Design review of a minibinder against a bacterial sulfurtransferase

The binder covered a surface of a bacterial sulfurtransferase formed by two helices and their adjoining loops. A hydrophobic patch lay there, bordered by arginines on one helix and by mixed charges on the other.

Target sequence: MTDHPLDTKGLQCPLPVLRARKAIRAIAIGETLTVEATDPGARKDFPAFCEATGNRLLSVGEQDGILRFVIERTA

Starting binder, 93 residues: SAAARAHDRAVAAEFLESGDLLGEVELLGRQALKSDEPRSALAPLIEASAALPRSSGERREAARRIRDHNGRLPERHRDDRRELGRRIEAVLR

The two are predicted to dock like this:
């Protein structure tokens, strides 16, 4: 399984999701996108993004103020 | 504020560079309905649509879809709904 990192630290809504949408469309089905974000809104935005786009949210984490979302492209 | 306008313009430029403004409208319009600050996404989407040529079908379609999402904003955001609605109608004229 190939993973693709995406750095959105320091970006505000709606930029993290906008960048993630562009990135997820460029990877193959079954691959993952690992997004780092610092915008607190990302906690709501990325689950909603996965639901809306039909992609799978595999994990949500936080360390040292950095949120990390692992998203599998399934659509 | 000048900083807020600069942010909105930068975001609008990214929407236009994505090559799929209509897809961005659908995704971020749905997110705005659940947001405490719906104008953060809706304002730059309106600006992106307004930057398209007046003769463009994409401009009209994007603005129409933004209008649909904006019209569904809950009552707690009615001031945003009304202000943004006026801006959307200006794009459609």
């Amino acid at each position: 399984m190939t993973d693709h990192p995406l750095d959105t630290k320091g970006l505000q809504c709606p930029l993290p999701v906008l960048r993630a949408r562009k990135a997820i469309r460029a990877i193959a089905i079954g691959e993952t996108l690992t997004v780092e974000a610092t915008d607190p809104g990302a906690r709501k935005d990325f689950p909603a993004f996965c639901e809306a786009t039909g992609n799978r949210l595999l994990s949500v984490g936080e360390q040292d103020g950095i949120l990390r979302f692992v998203i599998e492209r399934t659509a | 504020s000048a900083a807020a306008r600069a942010h909105d313009r930068a975001v609008a430029a990214e929407f236009l560079e994505s090559g799929d403004l209509l897809g961005e409208v659908e995704l971020l319009g749905r997110q705005a309905l659940k947001s405490d600050e719906p104008r953060s996404a809706l304002a730059p989407l309106i600006e992106a649509s307004a930057a398209l040529p007046r003769s463009s079908g994409e401009r009209r379609e994007a603005a129409r879809r933004i209008r649909d999402h904006n019209g569904r904003l809950p009552e707690r955001h009615r001031d945003d709904r009304r202000e943004l609605g006026r801006r959307i109608e200006a794009v459609l004229r």

All structures and binding effects described here were calculated, and would have to be confirmed by experiment.

At the start, binder V11, F15, L27, L28 and Q31 covered target P14, L15, V17, L18 and F49, while binder E14, D20 and E24 formed salt bridges to the group of target R19, R21 and R25. Each mutant was made from and compared with the parent sequence, meaning the best design up to that point.

Mutant 1. G23->E with E24->D left predicted binding about the same. In the binder's second helix, E23 formed salt bridges with target R21 and R25, where glycine had only grazed R21. Binder D24 kept the bridge to target R21 but packed against L18 instead, and binder E14 lost its L18 contact. The extra charge pairing brought no net gain, and neither replacement was kept.

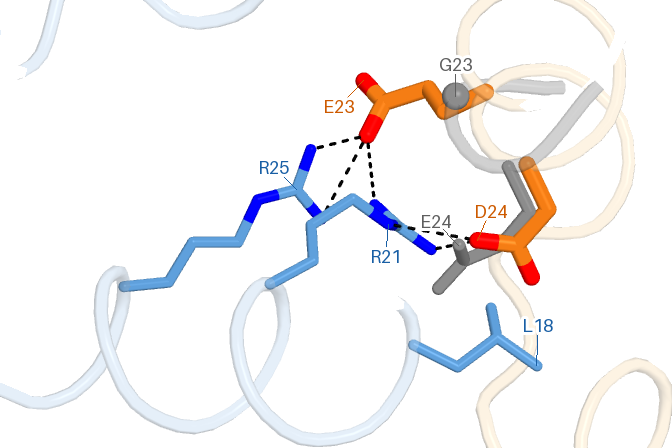
G23->E and E24->D near target L18, R21 and R25, with old side chains in gray, new ones in orange and target residues in blue. These views use one predicted model apiece and draw its polar contacts as dashes; the text counts only contacts that most of the models share.

Mutant 2. G23->Y was predicted to impair binding. The complex could not be modelled reliably, so the tyrosine's contacts were unknown. A bulky ring may have been hard to accommodate so close to target R21.

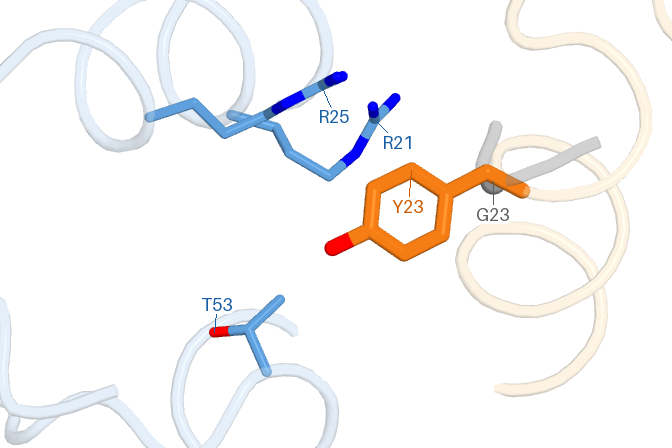
G23->Y with target R21, R25 and T53.

Mutant 3. Together, E14->A and E24->Q were computed to be unfavorable. In the parent sequence, these glutamates had paired with target R19 and R21, respectively. No dependable binding geometry emerged, but removing two negative charges opposite arginines was a plausible cause.

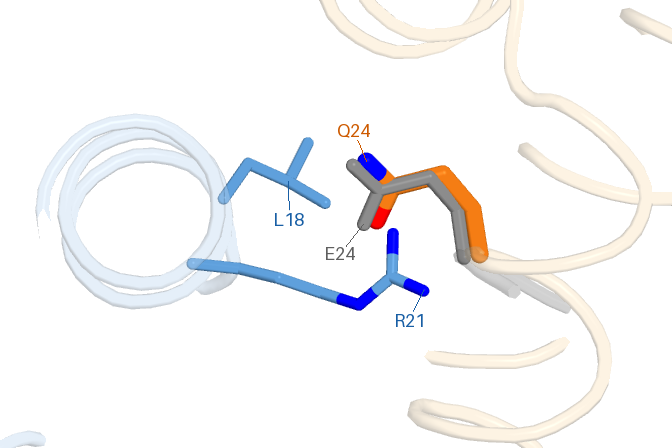
E24->Q beside target L18 and R21.

Mutant 4. Combining G23->Q and R30->V was predicted to impair binding. Both original residues lay in the second helix and made only marginal contact, with target R21 and A52, respectively. The mutant's placement on the target was uncertain, leaving the result unexplained.

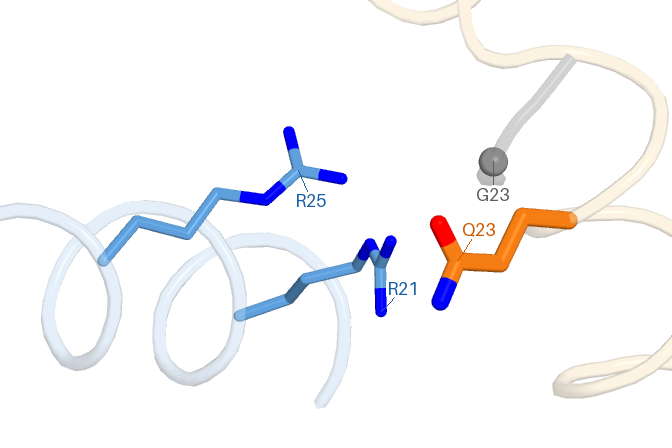
G23->Q near target R21 and R25.

Mutant 5. R30->W was computed to be roughly neutral and was not retained. Tryptophan rested against target E51 and A52, whereas arginine had scarcely reached A52. Covering this polar edge of the site apparently offered little.

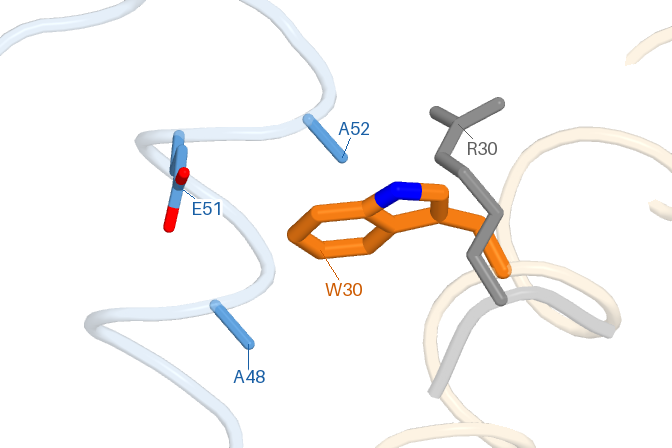
R30->W with target A48, E51 and A52.

Mutant 6. Q31->M was predicted to improve binding and entered the parent sequence. From the second helix, glutamine had packed only against target V17; methionine also reached D45, A48 and F49. Its flexible, nonpolar chain probably suited the largely hydrophobic space between the target's two helices better than an amide did. Binder H7 also gained contact with target L15.

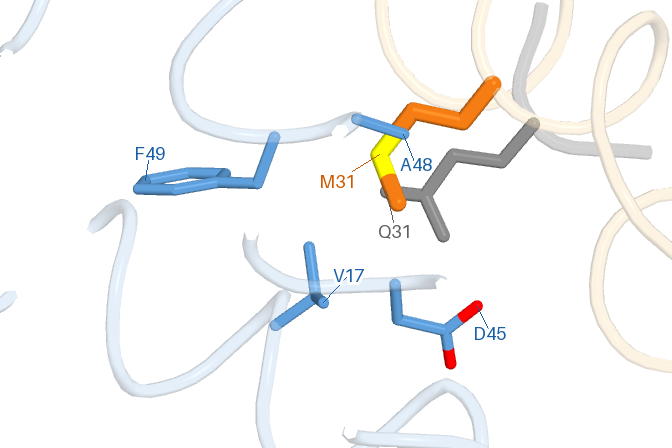
Q31->M among target V17, D45, A48 and F49.

Mutant 7. The pair D20->Y and K34->Y was computed to be unfavorable. Binder loop residue 20 exchanged its salt bridge with target R21 for packing there and a hydrogen bond to R25. Binder residue 34 gave up a bridge to target E51 and lay against A48. Nearby contacts also shifted. Lost charge pairing may have outweighed the new packing, although the two replacements were not separated.

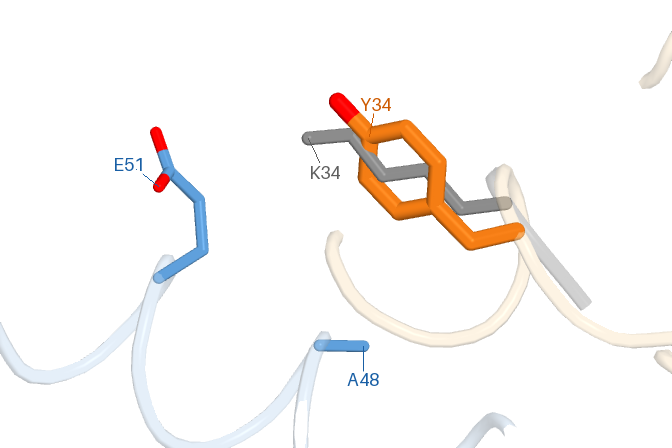
K34->Y beside target A48 and E51.

Mutant 8. A41->F was predicted to improve binding greatly and was carried forward. In the binder's third helix, alanine had hardly touched target P14, while phenylalanine packed against both C13 and P14. Aromatic rings sit well against proline and cysteine, and this one probably filled vacant space over the target loop.

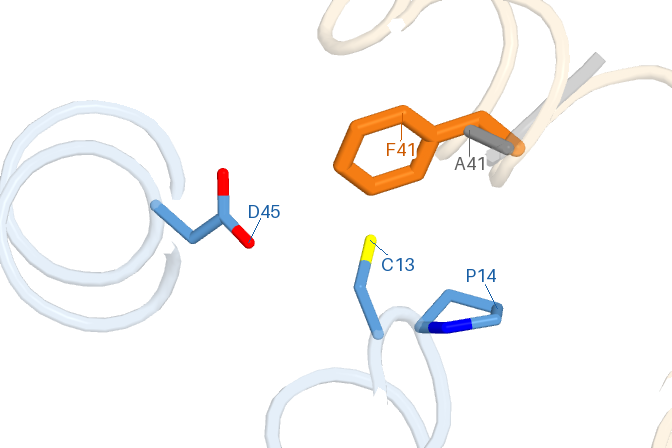
A41->F with target C13, P14 and D45.

Mutant 9. D36->V together with F41->Y was predicted to impair binding. In the loop after the binder's second helix, valine replaced a salt bridge to target K44 with simple packing. Tyrosine preserved the ring contacts with target C13 and P14 and added packing and a hydrogen bond to D45. Either the lost bridge or the cost of burying a hydroxyl could have been responsible.

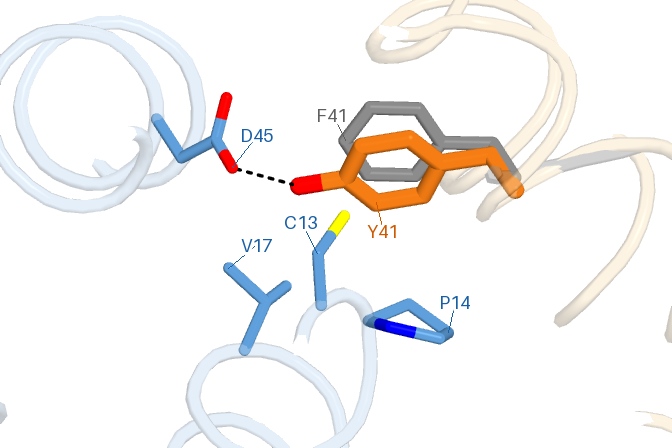
F41->Y among target C13, P14, V17 and D45.

Mutant 10. The replacement H7->I was computed to be unfavorable. From the first helix, histidine had packed against target Q12 and L15 and hydrogen-bonded to the backbone of C13. Isoleucine, whose side chain cannot form that bond, made no lasting contact, suggesting that this target loop favored a polar ring.

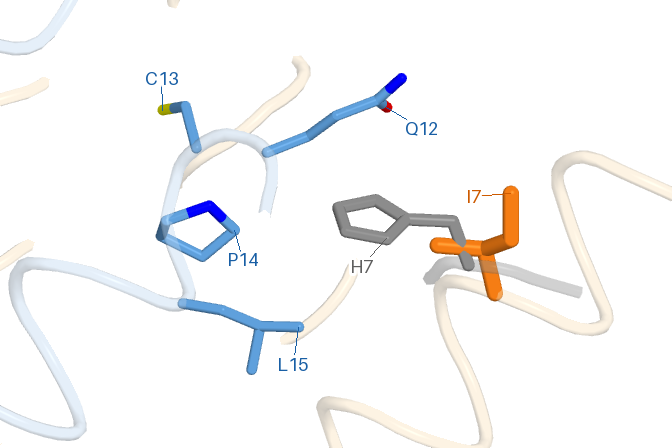
H7->I near target Q12, C13, P14 and L15.

Mutant 11. F15->I with E37->R was computed to be strongly favorable, and both joined the parent sequence. Binder I15 kept the contact with target L18. In the binder loop, E37 had had no stable partner, whereas R37 packed against target C13 and G41 and formed salt bridges with D39 and D45. Binder L28 also gained target L18 and binder F41 gained target D45, while binder E14 and L27 lost target L18 and T53, respectively. A positive charge facing two aspartates made chemical sense, but neither replacement was tested alone.

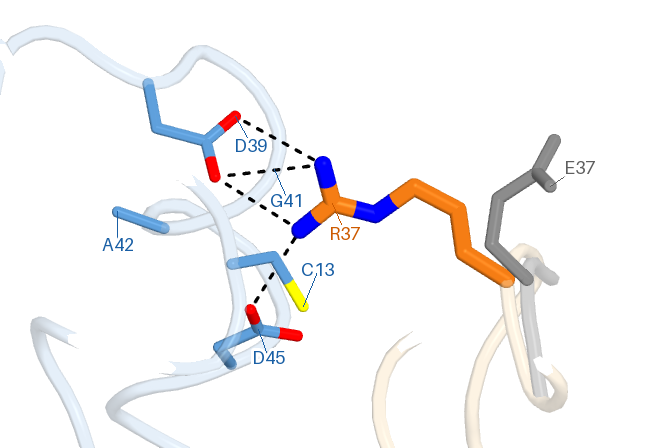
E37->R with target C13, D39, G41, A42 and D45.

Mutant 12. K34->A made little difference to predicted binding, and the parent sequence stood. Alanine lost the lysine's salt bridge to target E51 and formed nothing steady in its place. That bridge was probably worth little, as is common for charge pairs exposed to water.

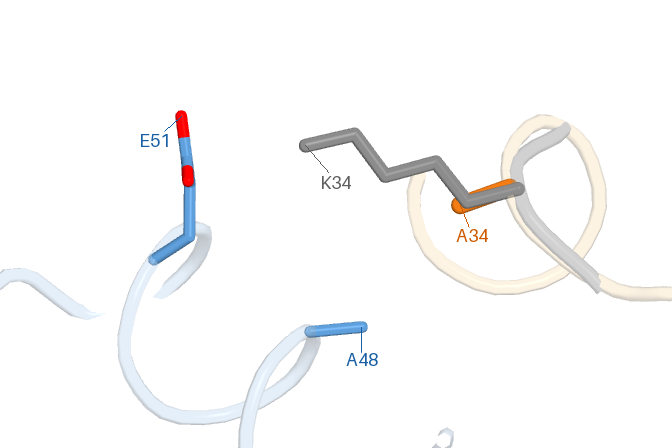
K34->A near target A48 and E51.

Mutant 13. L28->Y was predicted to impair binding. Leucine, in the second helix, had packed against target P14 and L18; tyrosine contacted V17 and L18 instead. Some packing was gained elsewhere, but binder D20 lost its salt bridge to target R21. The larger, more polar side chain may have shifted the binder on the hydrophobic patch.

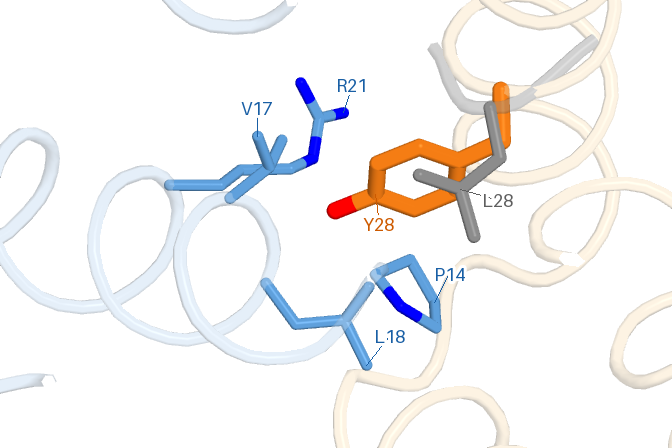
L28->Y among target P14, V17, L18 and R21.

Mutant 14. With R37->I and S40->T, computed binding was essentially unchanged, and neither was adopted. Isoleucine lost all the arginine's steady contacts, including the bridges to target D39 and D45, while threonine touched target C13 as serine had. Binder F41 and P44 lost packing on target D45 and P14, respectively, and binder E14 gained packing on target R19. Unless these other changes compensated, binder R37 mattered less than its contacts had suggested.

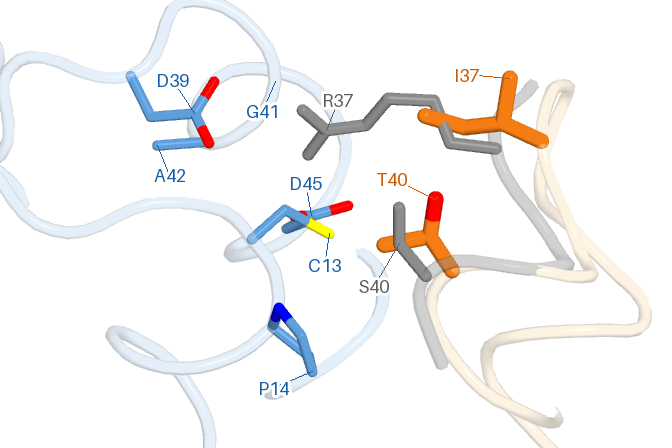
R37->I and S40->T with target C13, P14, D39, G41, A42 and D45.

Mutant 15. K34->E was computed to be about neutral, so lysine stayed. The salt bridge to target E51 disappeared, and glutamate found no regular partner. Tolerance of both alanine and a reversed charge suggested that this position contributed little, and made D20->Y the likelier source of the loss in mutant 7.

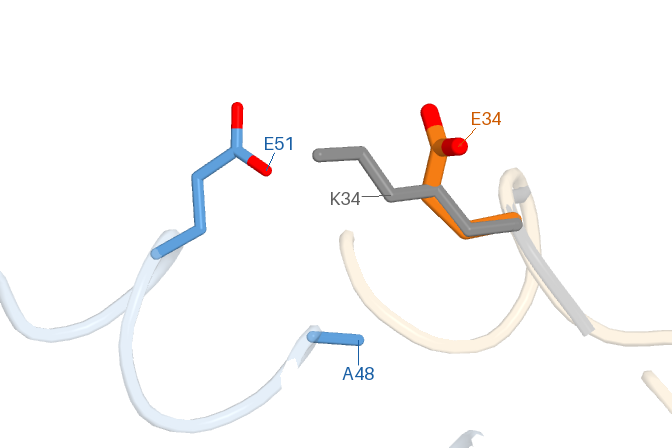
K34->E beside target A48 and E51.

Mutant 16. V11->F plus L28->M was predicted to impair binding severely. In the first helix, phenylalanine touched target P14 and L15 as valine had, while binder M28 kept target P14 but lost L18. Binder H7 lost its packing and its bond to the target C13 backbone, bonding to Q12 instead, and binder E14 gained packing on target L18 and R19. The ring may have displaced the histidine one helical turn away, though methionine could also have contributed.

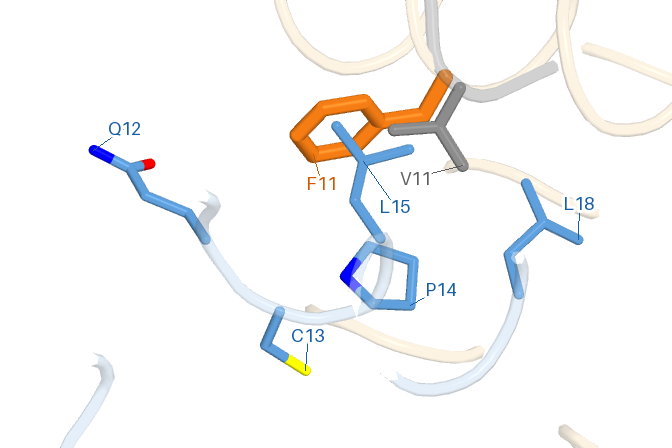
V11->F with target Q12, C13, P14, L15 and L18.

Mutant 17. E24->R was computed to be highly unfavorable. Glutamate had packed against target L18 and R21 and formed a salt bridge with R21. The mutant gave no trustworthy model of the complex, so repulsion between the new arginine and target R21 was a likely cause but remained an inference.

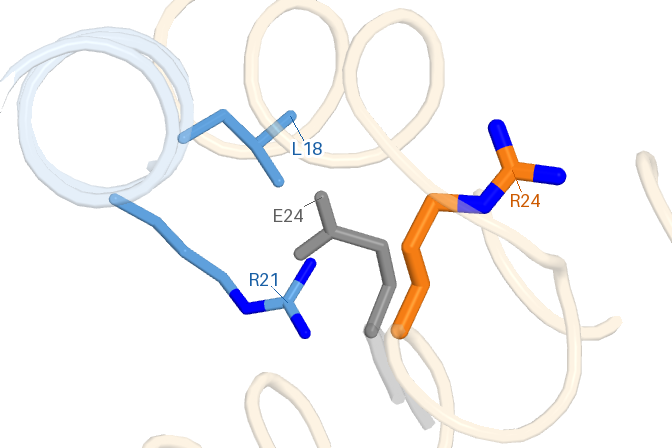
E24->R laid onto the pose of the parent sequence, with target L18 and R21.

The best design overall was mutant 11, which carried F15->I, Q31->M, E37->R and A41->F. It was predicted to bind far better than the start, and its interface was modelled with confidence.

Final sequence: SAAARAHDRAVAAEILESGDLLGEVELLGRMALKSDRPRSFLAPLIEASAALPRSSGERREAARRIRDHNGRLPERHRDDRRELGRRIEAVLR

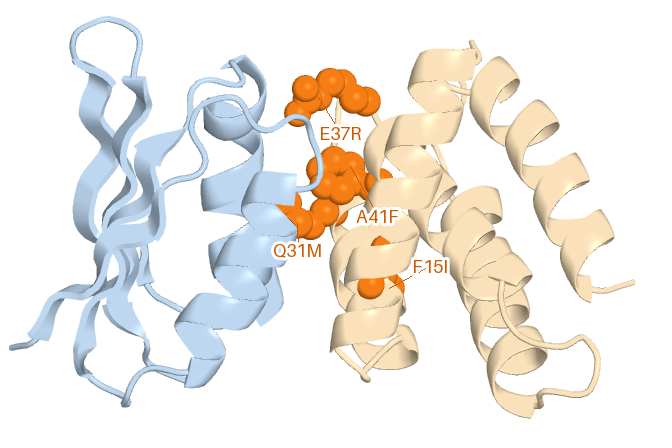
The whole final complex, with the target in pale blue, the binder in pale orange and side chains that differ from the start as orange spheres.

The predictions favored well-fitted nonpolar side chains over the target's hydrophobic patch. The clearest evidence supported methionine at binder position 31, between target V17 and F49, and phenylalanine at binder position 41, against target C13 and P14. Binder V11, I15, L27 and L28 completed this cover, and binder H7 supplied a hydrogen bond to the target loop. Binder I15 and R37 were favored as a pair, with their separate shares unresolved.

Opposite target R19 and R21, the predictions favored acidic residues at binder positions 14, 20 and especially 24. Binder positions 30 and 34 tolerated the single replacements tried but offered no gain. The changes to avoid in the binder were a positive charge at 24, tyrosine at 23 or 28, and isoleucine at 7. Phenylalanine at 11, tyrosine at 20 or 41, and loss of the acid at 36 also warranted caution, although each was tested only alongside another replacement.